Shaping a minibinder against the ExoP galactose-binding-like domain

A cysteine lies in a strand of the ExoP galactose-binding-like domain-containing protein from Saccharopolyspora, flanked by a valine and an isoleucine. Our 65-residue starting minibinder rests a helix against that cysteine and runs a strand alongside it. The structures and outcomes described here all come from computer modelling, and none has been measured.

The target: MREHRRNPLALAANGAEQSPLIKAAPAPGNNGLRVSWLDDQPGQFYLQTANQRDSIDLSSYVDNGGALVFDAVLHAPPPDDTAKIAVHCQYPCVAELPATSLFGGLPVEKQAAVKIPLSCFVSAGLDPRKVNTPFVVYSQRRMDVTFANVCIETGAADDADATSCTELR

The starting binder: MNRDLLKALAERFPDYIVMIIARDDDGPLIAIWDKEDLSSVTQLEVKEDDTAEEVIEKIEEVLSE

Computed backbone of the complex, before any changes:
Amino acid sequence: MREHRRNPLALAANGAEQSPLIKAAPAPGNNGLRVSWLDDQPGQFYLQTANQRDSIDLSSYVDNGGALVFDAVLHAPPPDDTAKIAVHCQYPCVAELPATSLFGGLPVEKQAAVKIPLSCFVSAGLDPRKVNTPFVVYSQRRMDVTFANVCIETGAADDADATSCTELR
Amino acid sequence: MNRDLLKALAERFPDYIVMIIARDDDGPLIAIWDKEDLSSVTQLEVKEDDTAEEVIEKIEEVLSE
Repeated sequence: MREHRRNPLALAANGAEQSPLIKAAPAPGNNGLRVSWLDDQPGQFYLQTANQRDSIDLSSYVDNGGALVFDAVLHAPPPDDTAKIAVHCQYPCVAELPATSLFGGLPVEKQAAVKIPLSCFVSAGLDPRKVNTPFVVYSQRRMDVTFANVCIETGAADDADATSCTELR
Repeated sequence: MNRDLLKALAERFPDYIVMIIARDDDGPLIAIWDKEDLSSVTQLEVKEDDTAEEVIEKIEEVLSE
């Protein structure tokens, strides 16, 4: 009897390991991973549970002002409106938010904190009790971003620099 | 809290990339990538009440294997 696996928990696992359209490399000078979407081909960078039946329950984080928090360095912005950030939950649940303006608005070659309230993903359809993919960045076009310090933080949705859900439309 | 733990881990393990995903029912899930081999990912579960030093010890144990 063997454990059924669909996607291991991996950085760029479906980009760097499973798709030639996305490259990931350690970023110099921080504990980040530089992720480059190559050419006009779709790709995603994500963290996912090793077994899709394993769920992460984020309900108390949603209830307590939780946010998806990470540091980002923008190296090359997306050229058009094809970038998304998402949290996935057990099928058929998916919560995707348009993110081209979010990434395109970051300072070029400077680290910035990104804080996206989990409530934004709930409004987009997330069932927070059944999360299997707590961090997803997708693009159909070239984009070049270093991601570091990814976590979920209670109270961060109330920070003054937290992203408004209306900015992710 | 998770940001503080993550900073401590990043300082202690500079050859690795560390990410922390909070969870309600099992404590935090920590993912660790070796900068020299990004296909080599390790996951560990820690307790909600583990101190930063206890988490560091657990990571050191896993990385020494």

The cysteine is Cys151. Beside it, the target's Val150 makes a backbone hydrogen bond with the binder's Ile20. The binder's sheet covers the target's Leu9, Leu11, Leu33 and Leu47, and a binder loop reaches the target's Asp57, Ser60 and Tyr61. Every change below is in the binder, and each mutant is made from the best design so far.

The first mutant is W33F, in the binder's second strand, where tryptophan lies against the target's Leu11 and Leu47. It is predicted to be a much stronger binder, and is carried forward. Phenylalanine keeps those partners and adds the target's Leu9 and Ala10, while the binder shifts and its Ile20 gains a backbone hydrogen bond to the target's Ile152. The smaller, wholly nonpolar ring probably settles more comfortably among the leucines.

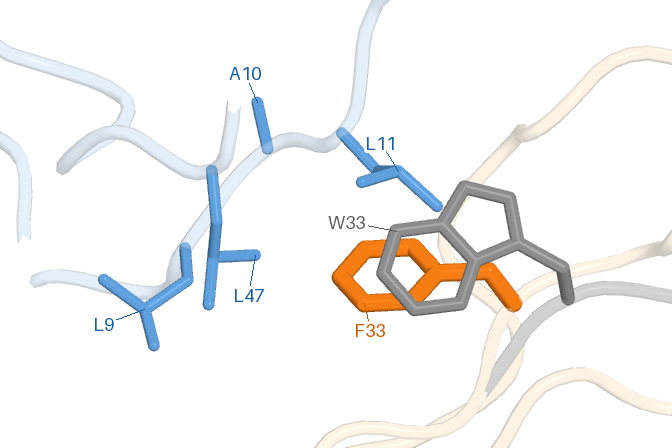
W33F by the target's Leu9, Ala10, Leu11 and Leu47, with the old side chain gray, the new one orange and target residues blue. Dashes in these pictures mark polar contacts in a single prediction; only those that persist from model to model count as bonds in the text.

Next comes I21V+S40L+D50N. Ile21, in the first strand, touches the target's Leu9, Leu47, Pro134 and Ile152; Ser40 grazes that same Leu9, and Asp50 has no lasting partner. With these changes, affinity will probably decrease. Val21 retains only Pro134, while Leu40 and Asn50 hardly reach the target. Lost hydrophobic packing at position 21 is a plausible cause, though the three changes cannot be separated.

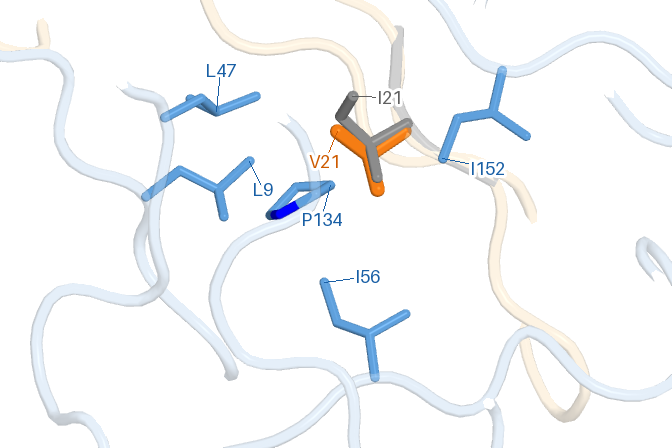
I21V with the target's Leu9, Leu47, Ile56, Pro134 and Ile152.

I17V trims a methyl group from a first-strand residue that meets the target's Leu11 and Leu33. Predicted binding improves, and the change is kept. Valine stays on Leu33 but leaves Leu11 in this model, and the binder's Lys35 now reaches Leu33 too. A smaller side chain may let its neighbors fit better, but the contacts offer no clear explanation.

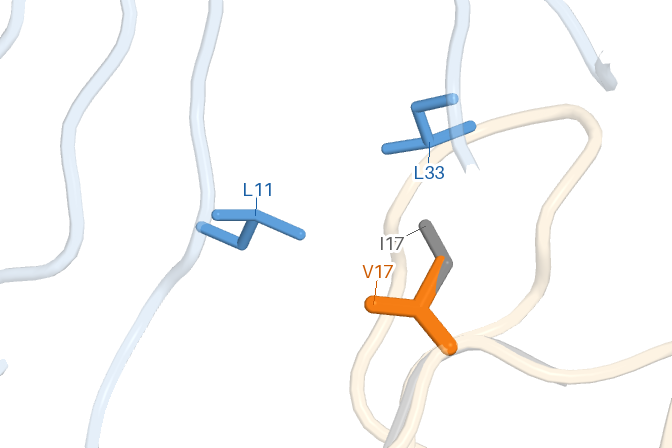
I17V beside the target's Leu11 and Leu33.

I20V makes the same trim at the residue whose backbone pairs with the target's Val150 and Ile152. This mutant is modelled as a far weaker binder. The hydrogen bonds survive, but the binder moves, with its Ala22 leaving the target's Ile152 and its Arg23 leaving the target's Ile56. The missing bulk may have helped support the binder's own fold.

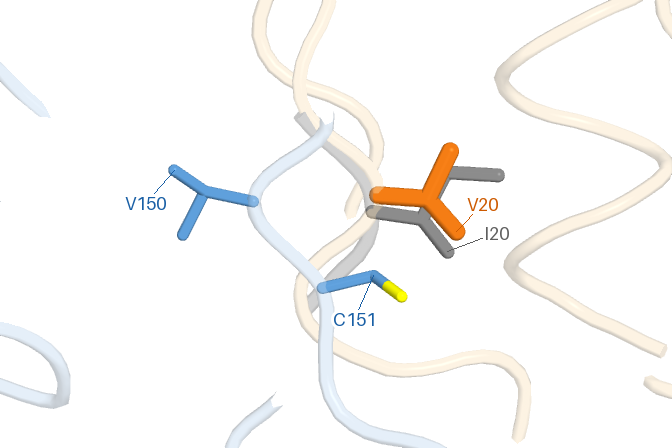
I20V near the target's Val150 and Cys151.

A31V enlarges a second-strand alanine that has no regular contact with the target. Affinity will probably stay put, so the alanine remains. Valine reaches the target's Leu9, but the binder's Met19 loses the target's Leu11 and Leu47. One bit of hydrophobic packing seems to be traded for another.

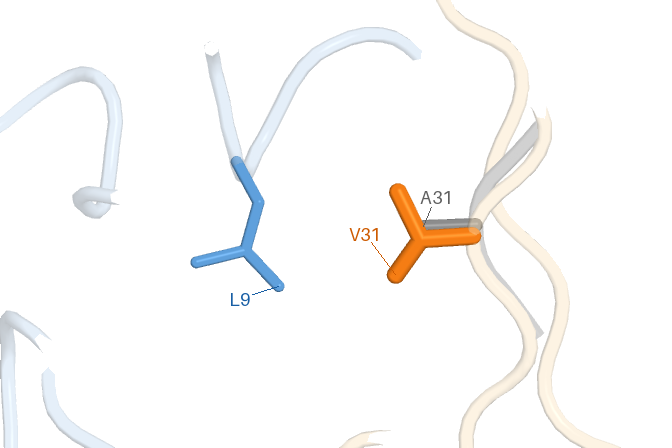
A31V next to the target's Leu9.

L29Y puts an aromatic ring in the same strand, where leucine rests on the target's His4 and Leu9. Computed binding deteriorates against the best design so far. Tyrosine touches the same residues, but the binder's Ala22 loses the target's Ile152 and its Asp24 draws away from the target's Asp57. The larger, stiffer side chain may disturb the seating of that loop.

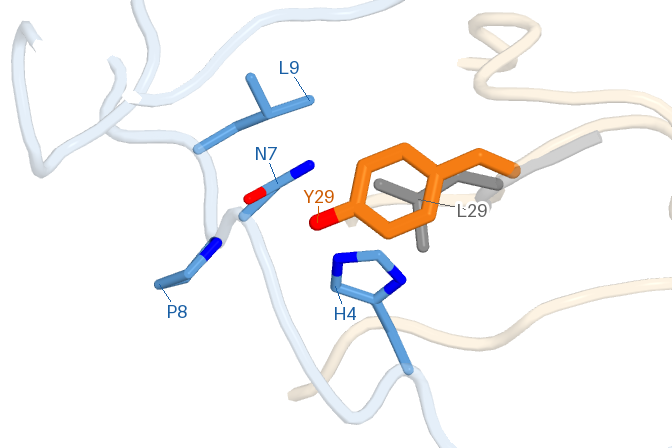
L29Y among the target's His4, Asn7, Pro8 and Leu9.

R23K swaps one positive residue for another in that loop, where arginine hydrogen-bonds to the target's His4 and leans on its Ile56. The mutant is predicted to be the weaker binder, though with some doubt. Lysine only brushes the target's Asn7, Ile56 and Tyr61. Arginine's flat tip may provide packing and hydrogen bonds that charge alone cannot replace.

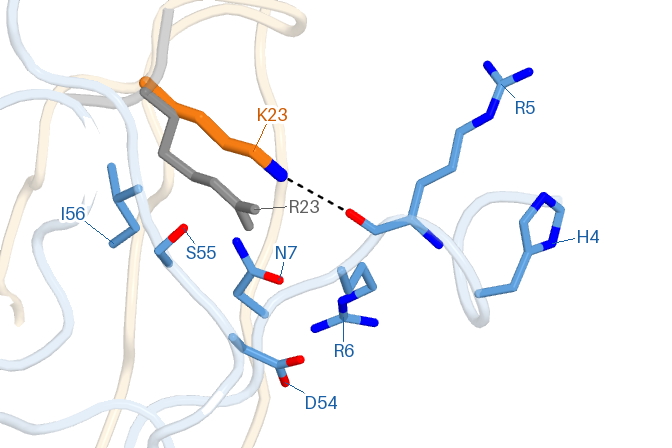
R23K with nearby target residues, including His4, Asn7 and Ile56.

L38T brings a short, polar side chain to a loop position that covers the target's Leu11, Ala12 and Leu33. Affinity will probably fall sharply. Threonine just grazes Leu11, the binder shifts, and its Ala22 loses the target's Tyr61 and Ile152. Leucine's long, oily side chain likely anchors this edge of the interface.

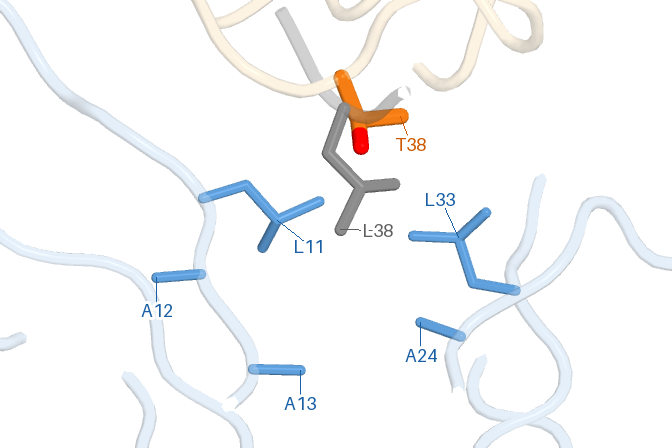
L38T facing the target's Leu11, Ala12, Ala13, Ala24 and Leu33.

M1S+Q43V+E65Q alters both ends of the binder and its third strand. Met1 touches the target's Thr154, and Glu65 has no settled contact. Gln43 lies on the target's Pro8 and Leu9, with hydrogen bonds to the backbone of His4 and Leu9. Predicted binding holds steady, and the changes are not kept. Val43 preserves the packing without the hydrogen bonds, Ser1 skims the target's Glu153, and Gln65 stays clear. Those bonds may matter little, unless the changes offset one another.

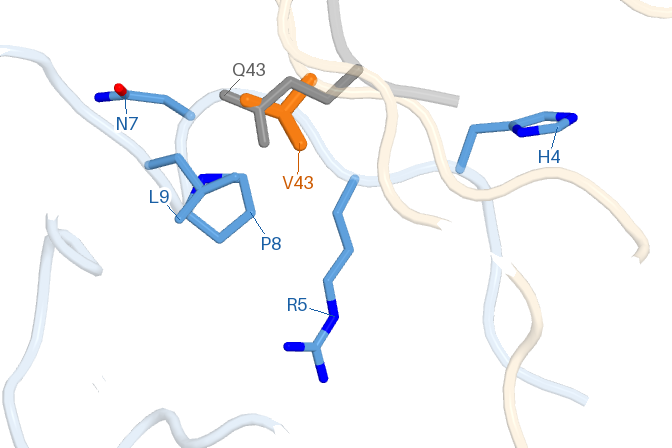
Q43V alongside the target's His4, Arg5, Asn7, Pro8 and Leu9.

M1S+L6V+A22P again replaces the methionine by the target's Thr154. It also changes Leu6, a helix residue over the target's Asn149, Val150 and Cys151, and Ala22, a loop residue against the target's Tyr61 and Ile152. This mutant is expected to be the stronger binder, and all three changes go forward. Ser1 hydrogen-bonds to the target's Glu153, Val6 keeps Asn149 and Cys151, and Pro22 keeps alanine's partners. The binder's Asn2 and Lys7 now touch Cys151 and Asn149, respectively. Valine may let the helix sit closer and proline may stiffen the loop, but no single change can take the credit.

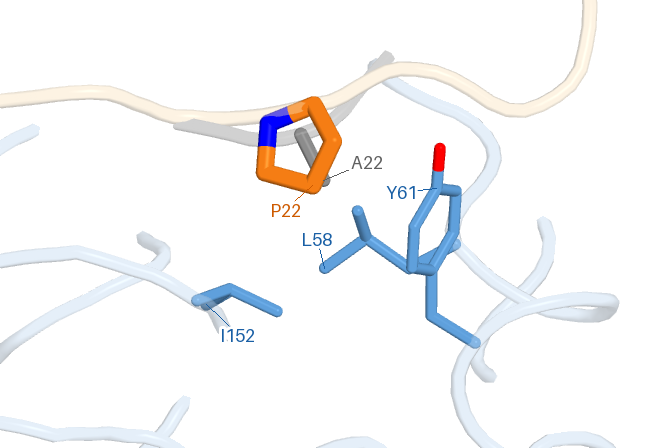
A22P by the target's Leu58, Tyr61 and Ile152.

S39G removes the side chain of a loop serine that stays clear of the target. Affinity will probably decrease. Glycine makes no steady contact either, so any effect looks indirect. Its flexibility could loosen the loop that carries the binder's Leu38.

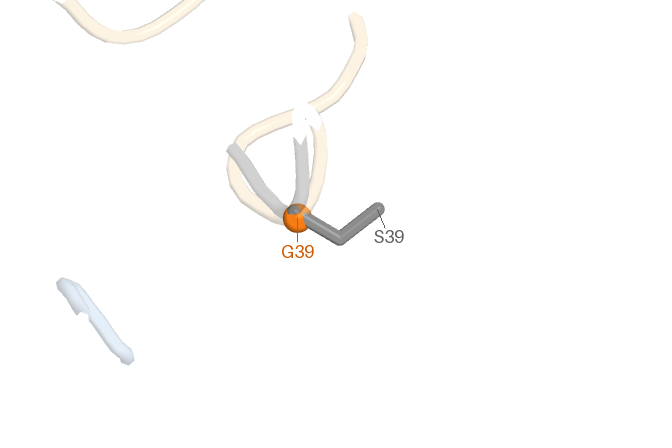
S39G, with no target residue close enough to be drawn.

E11L+P22A+F33V changes a helix glutamate that brushes the target's Asn31, the proline on the target's Tyr61 and Ile152, and the phenylalanine spanning the target's Leu9, Ala10, Leu11 and Leu47. Modelled binding deteriorates badly. The binder's new Leu11 finds no partner, Ala22 keeps proline's contacts, and Val33 reaches only the target's Leu11. Losing the ring probably leaves a hydrophobic gap, although the other changes may contribute.

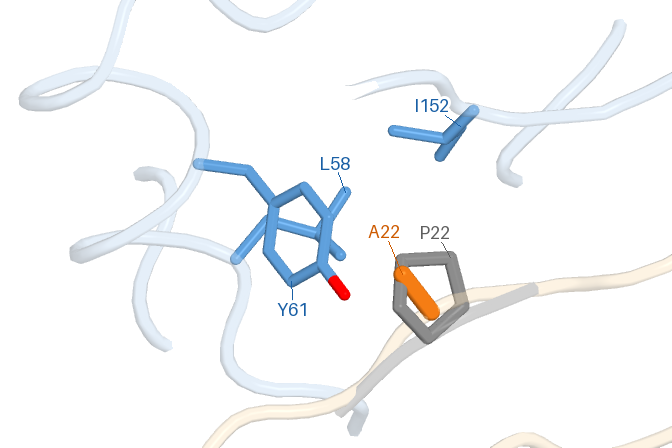
P22A with the target's Leu58, Tyr61 and Ile152.

M19W replaces a first-strand methionine tucked among the target's Leu11, Leu47 and Val150. The mutant is predicted to be a much weaker binder. Tryptophan keeps Val150 but trades the others for the target's Leu33, Phe45, Phe135 and Asn149, and the binder's Ile20 loses its backbone bond to the target's Ile152. The rigid ring seems to pry at the strand pairing where flexible methionine fits.

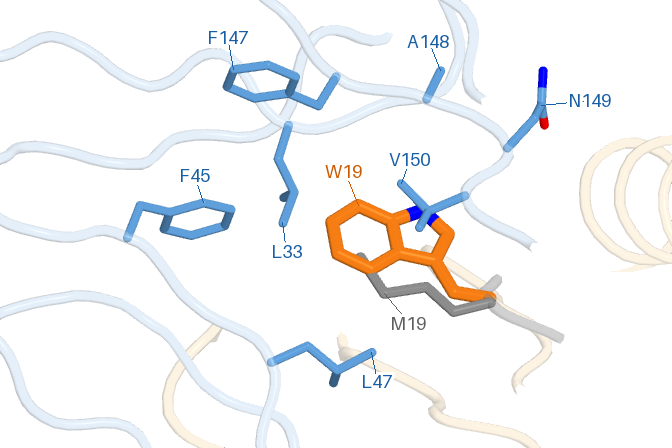
M19W amid target residues including Leu33, Phe45, Leu47, Asn149 and Val150.

L38V shortens the loop leucine, now on the target's Leu11 and Leu33, while keeping it nonpolar. Affinity will probably drop. Valine holds Leu33 but misses Leu11. Together with the threonine mutant, this suggests that the position needs reach as well as an oily surface.

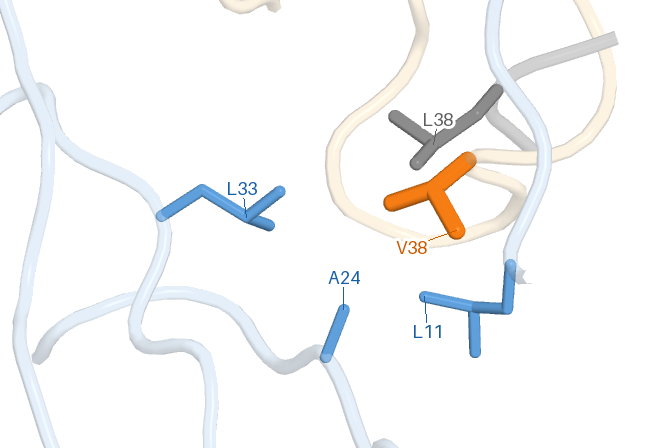
L38V opposite the target's Leu11, Ala24 and Leu33.

I20L moves a branch in the side chain of the residue paired with the target's Val150 and Ile152. Computed binding holds steady, and isoleucine stays. Leucine preserves the backbone bonds, as valine did. Since only valine carried a predicted cost, side-chain size seems to count for more than branching here.

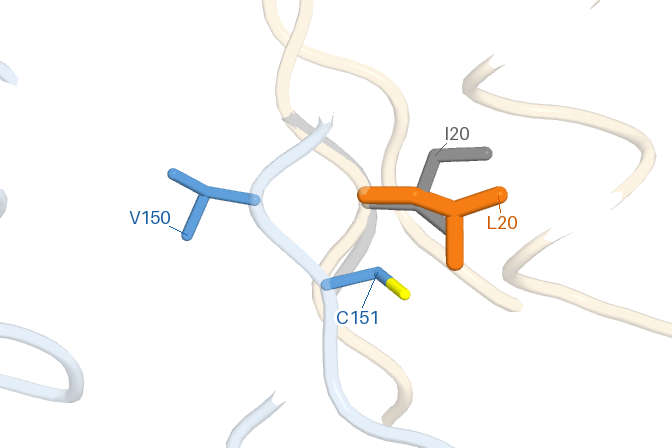
I20L close to the target's Val150 and Cys151.

V6Y places a large aromatic residue where the helix meets the target's Asn149 and Cys151. It is predicted to be a far weaker binder. The model finds no reliable placement for this mutant, so there are no new contacts to read. A space that accepts leucine or valine is probably too tight for tyrosine.

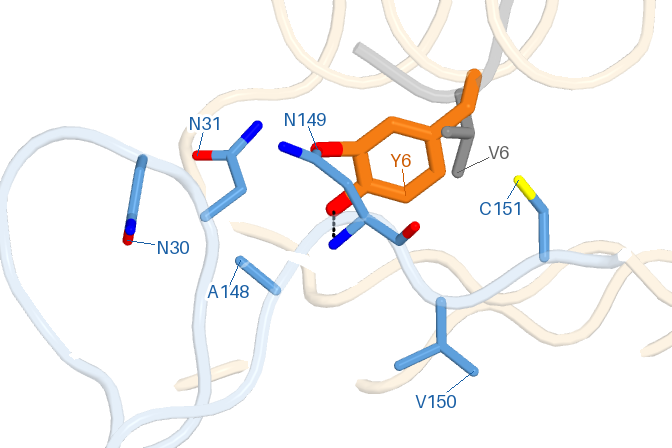
V6Y with surrounding target residues, including Asn149, Val150 and Cys151.

E45N removes the charge from a third-strand glutamate that has no consistent target partner. Affinity will probably be unchanged, and the mutant is set aside. Asparagine hydrogen-bonds to the target's His4 and, backbone to backbone, to its Arg2, while the binder's Asp24 loses bonds to the backbone of the target's Asp57 and Ser60. The gains and losses may cancel.

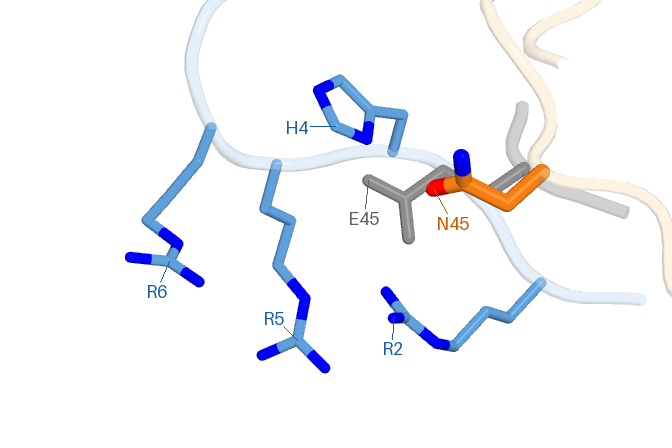
E45N near the target's Arg2, His4, Arg5 and Arg6.

I20V+R23K+L29Y combines three earlier changes. At this point Ile20 pairs with the target's Val150 and Ile152, Arg23 touches the target's Ile56, and Leu29 touches the target's Leu9. Predicted binding deteriorates. Val20 keeps the backbone bonds, but Lys23 only skims Ile56, and Tyr29 leaves Leu9 to graze the target's Arg6. Thinner packing may be responsible, and the direction agrees with the single mutants, though their effects do not simply add up.

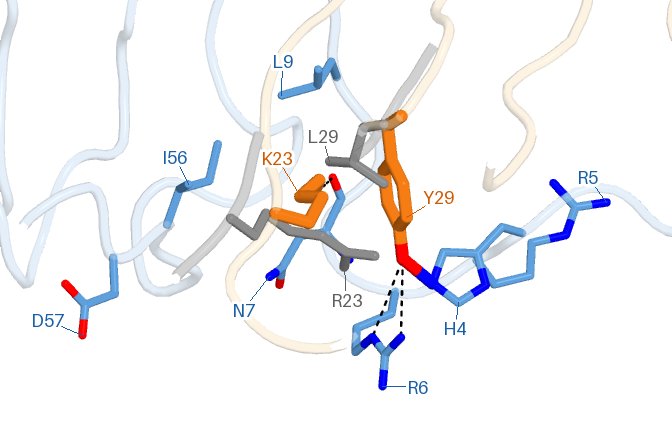
R23K and L29Y with target residues including Arg6, Leu9, Ile56 and Asp57.

E45Y tries an aromatic ring in place of the same unengaged glutamate. This mutant is expected to be neither stronger nor weaker, and is not kept. Tyrosine makes only glancing contact with the target's Met1 and Pro8. Like asparagine, it suggests a tolerant position at the rim of the interface.

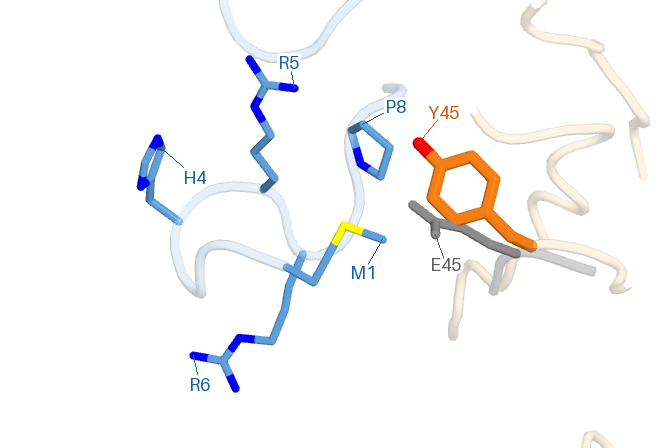
E45Y by the target's Met1, His4, Arg5, Arg6 and Pro8.

The best design overall carries M1S+L6V+I17V+A22P+W33F. It is predicted to bind far better than the starting design, and its interface is modelled with confidence.

Its sequence: SNRDLVKALAERFPDYVVMIIPRDDDGPLIAIFDKEDLSSVTQLEVKEDDTAEEVIEKIEEVLSE

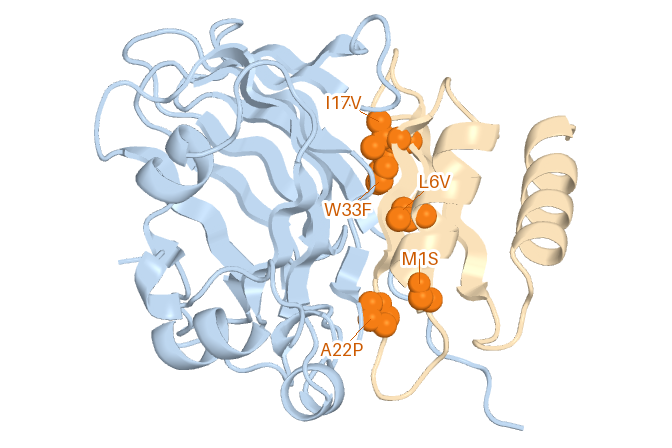
The final complex, with the target pale blue, the binder pale orange and the side chains that differ from the start as orange spheres.

For this target, the predictions favor well-fitted hydrophobic side chains around a backbone pairing with its Val150 and Ile152. Over the target's Leu9, Leu11, Leu33 and Leu47, that means phenylalanine at binder position 33, valine at 17, flexible methionine at 19 and full-length leucines at 29 and 38. Position 20 takes isoleucine or leucine, and isoleucine at 21 and arginine at 23 are the safer choices.

Near the target's Cys151, the favored binder has a modest aliphatic residue at 6, with valine arriving as a set with Ser1 and Pro22. Its polar contacts persist from the start: Arg3 forms a salt bridge with the target's Asp71, and Asp24 hydrogen-bonds to the target's Asp57 and Ser60.

The predictions argue against bulky rings at binder positions 6, 19 and 29, tryptophan at 33, shorter side chains at 20 and 38, and glycine at 39. Added contacts at 31 and 45 bring no predicted gain, so the fit of the central hydrophobic residues appears to matter more than extra reach at the edges.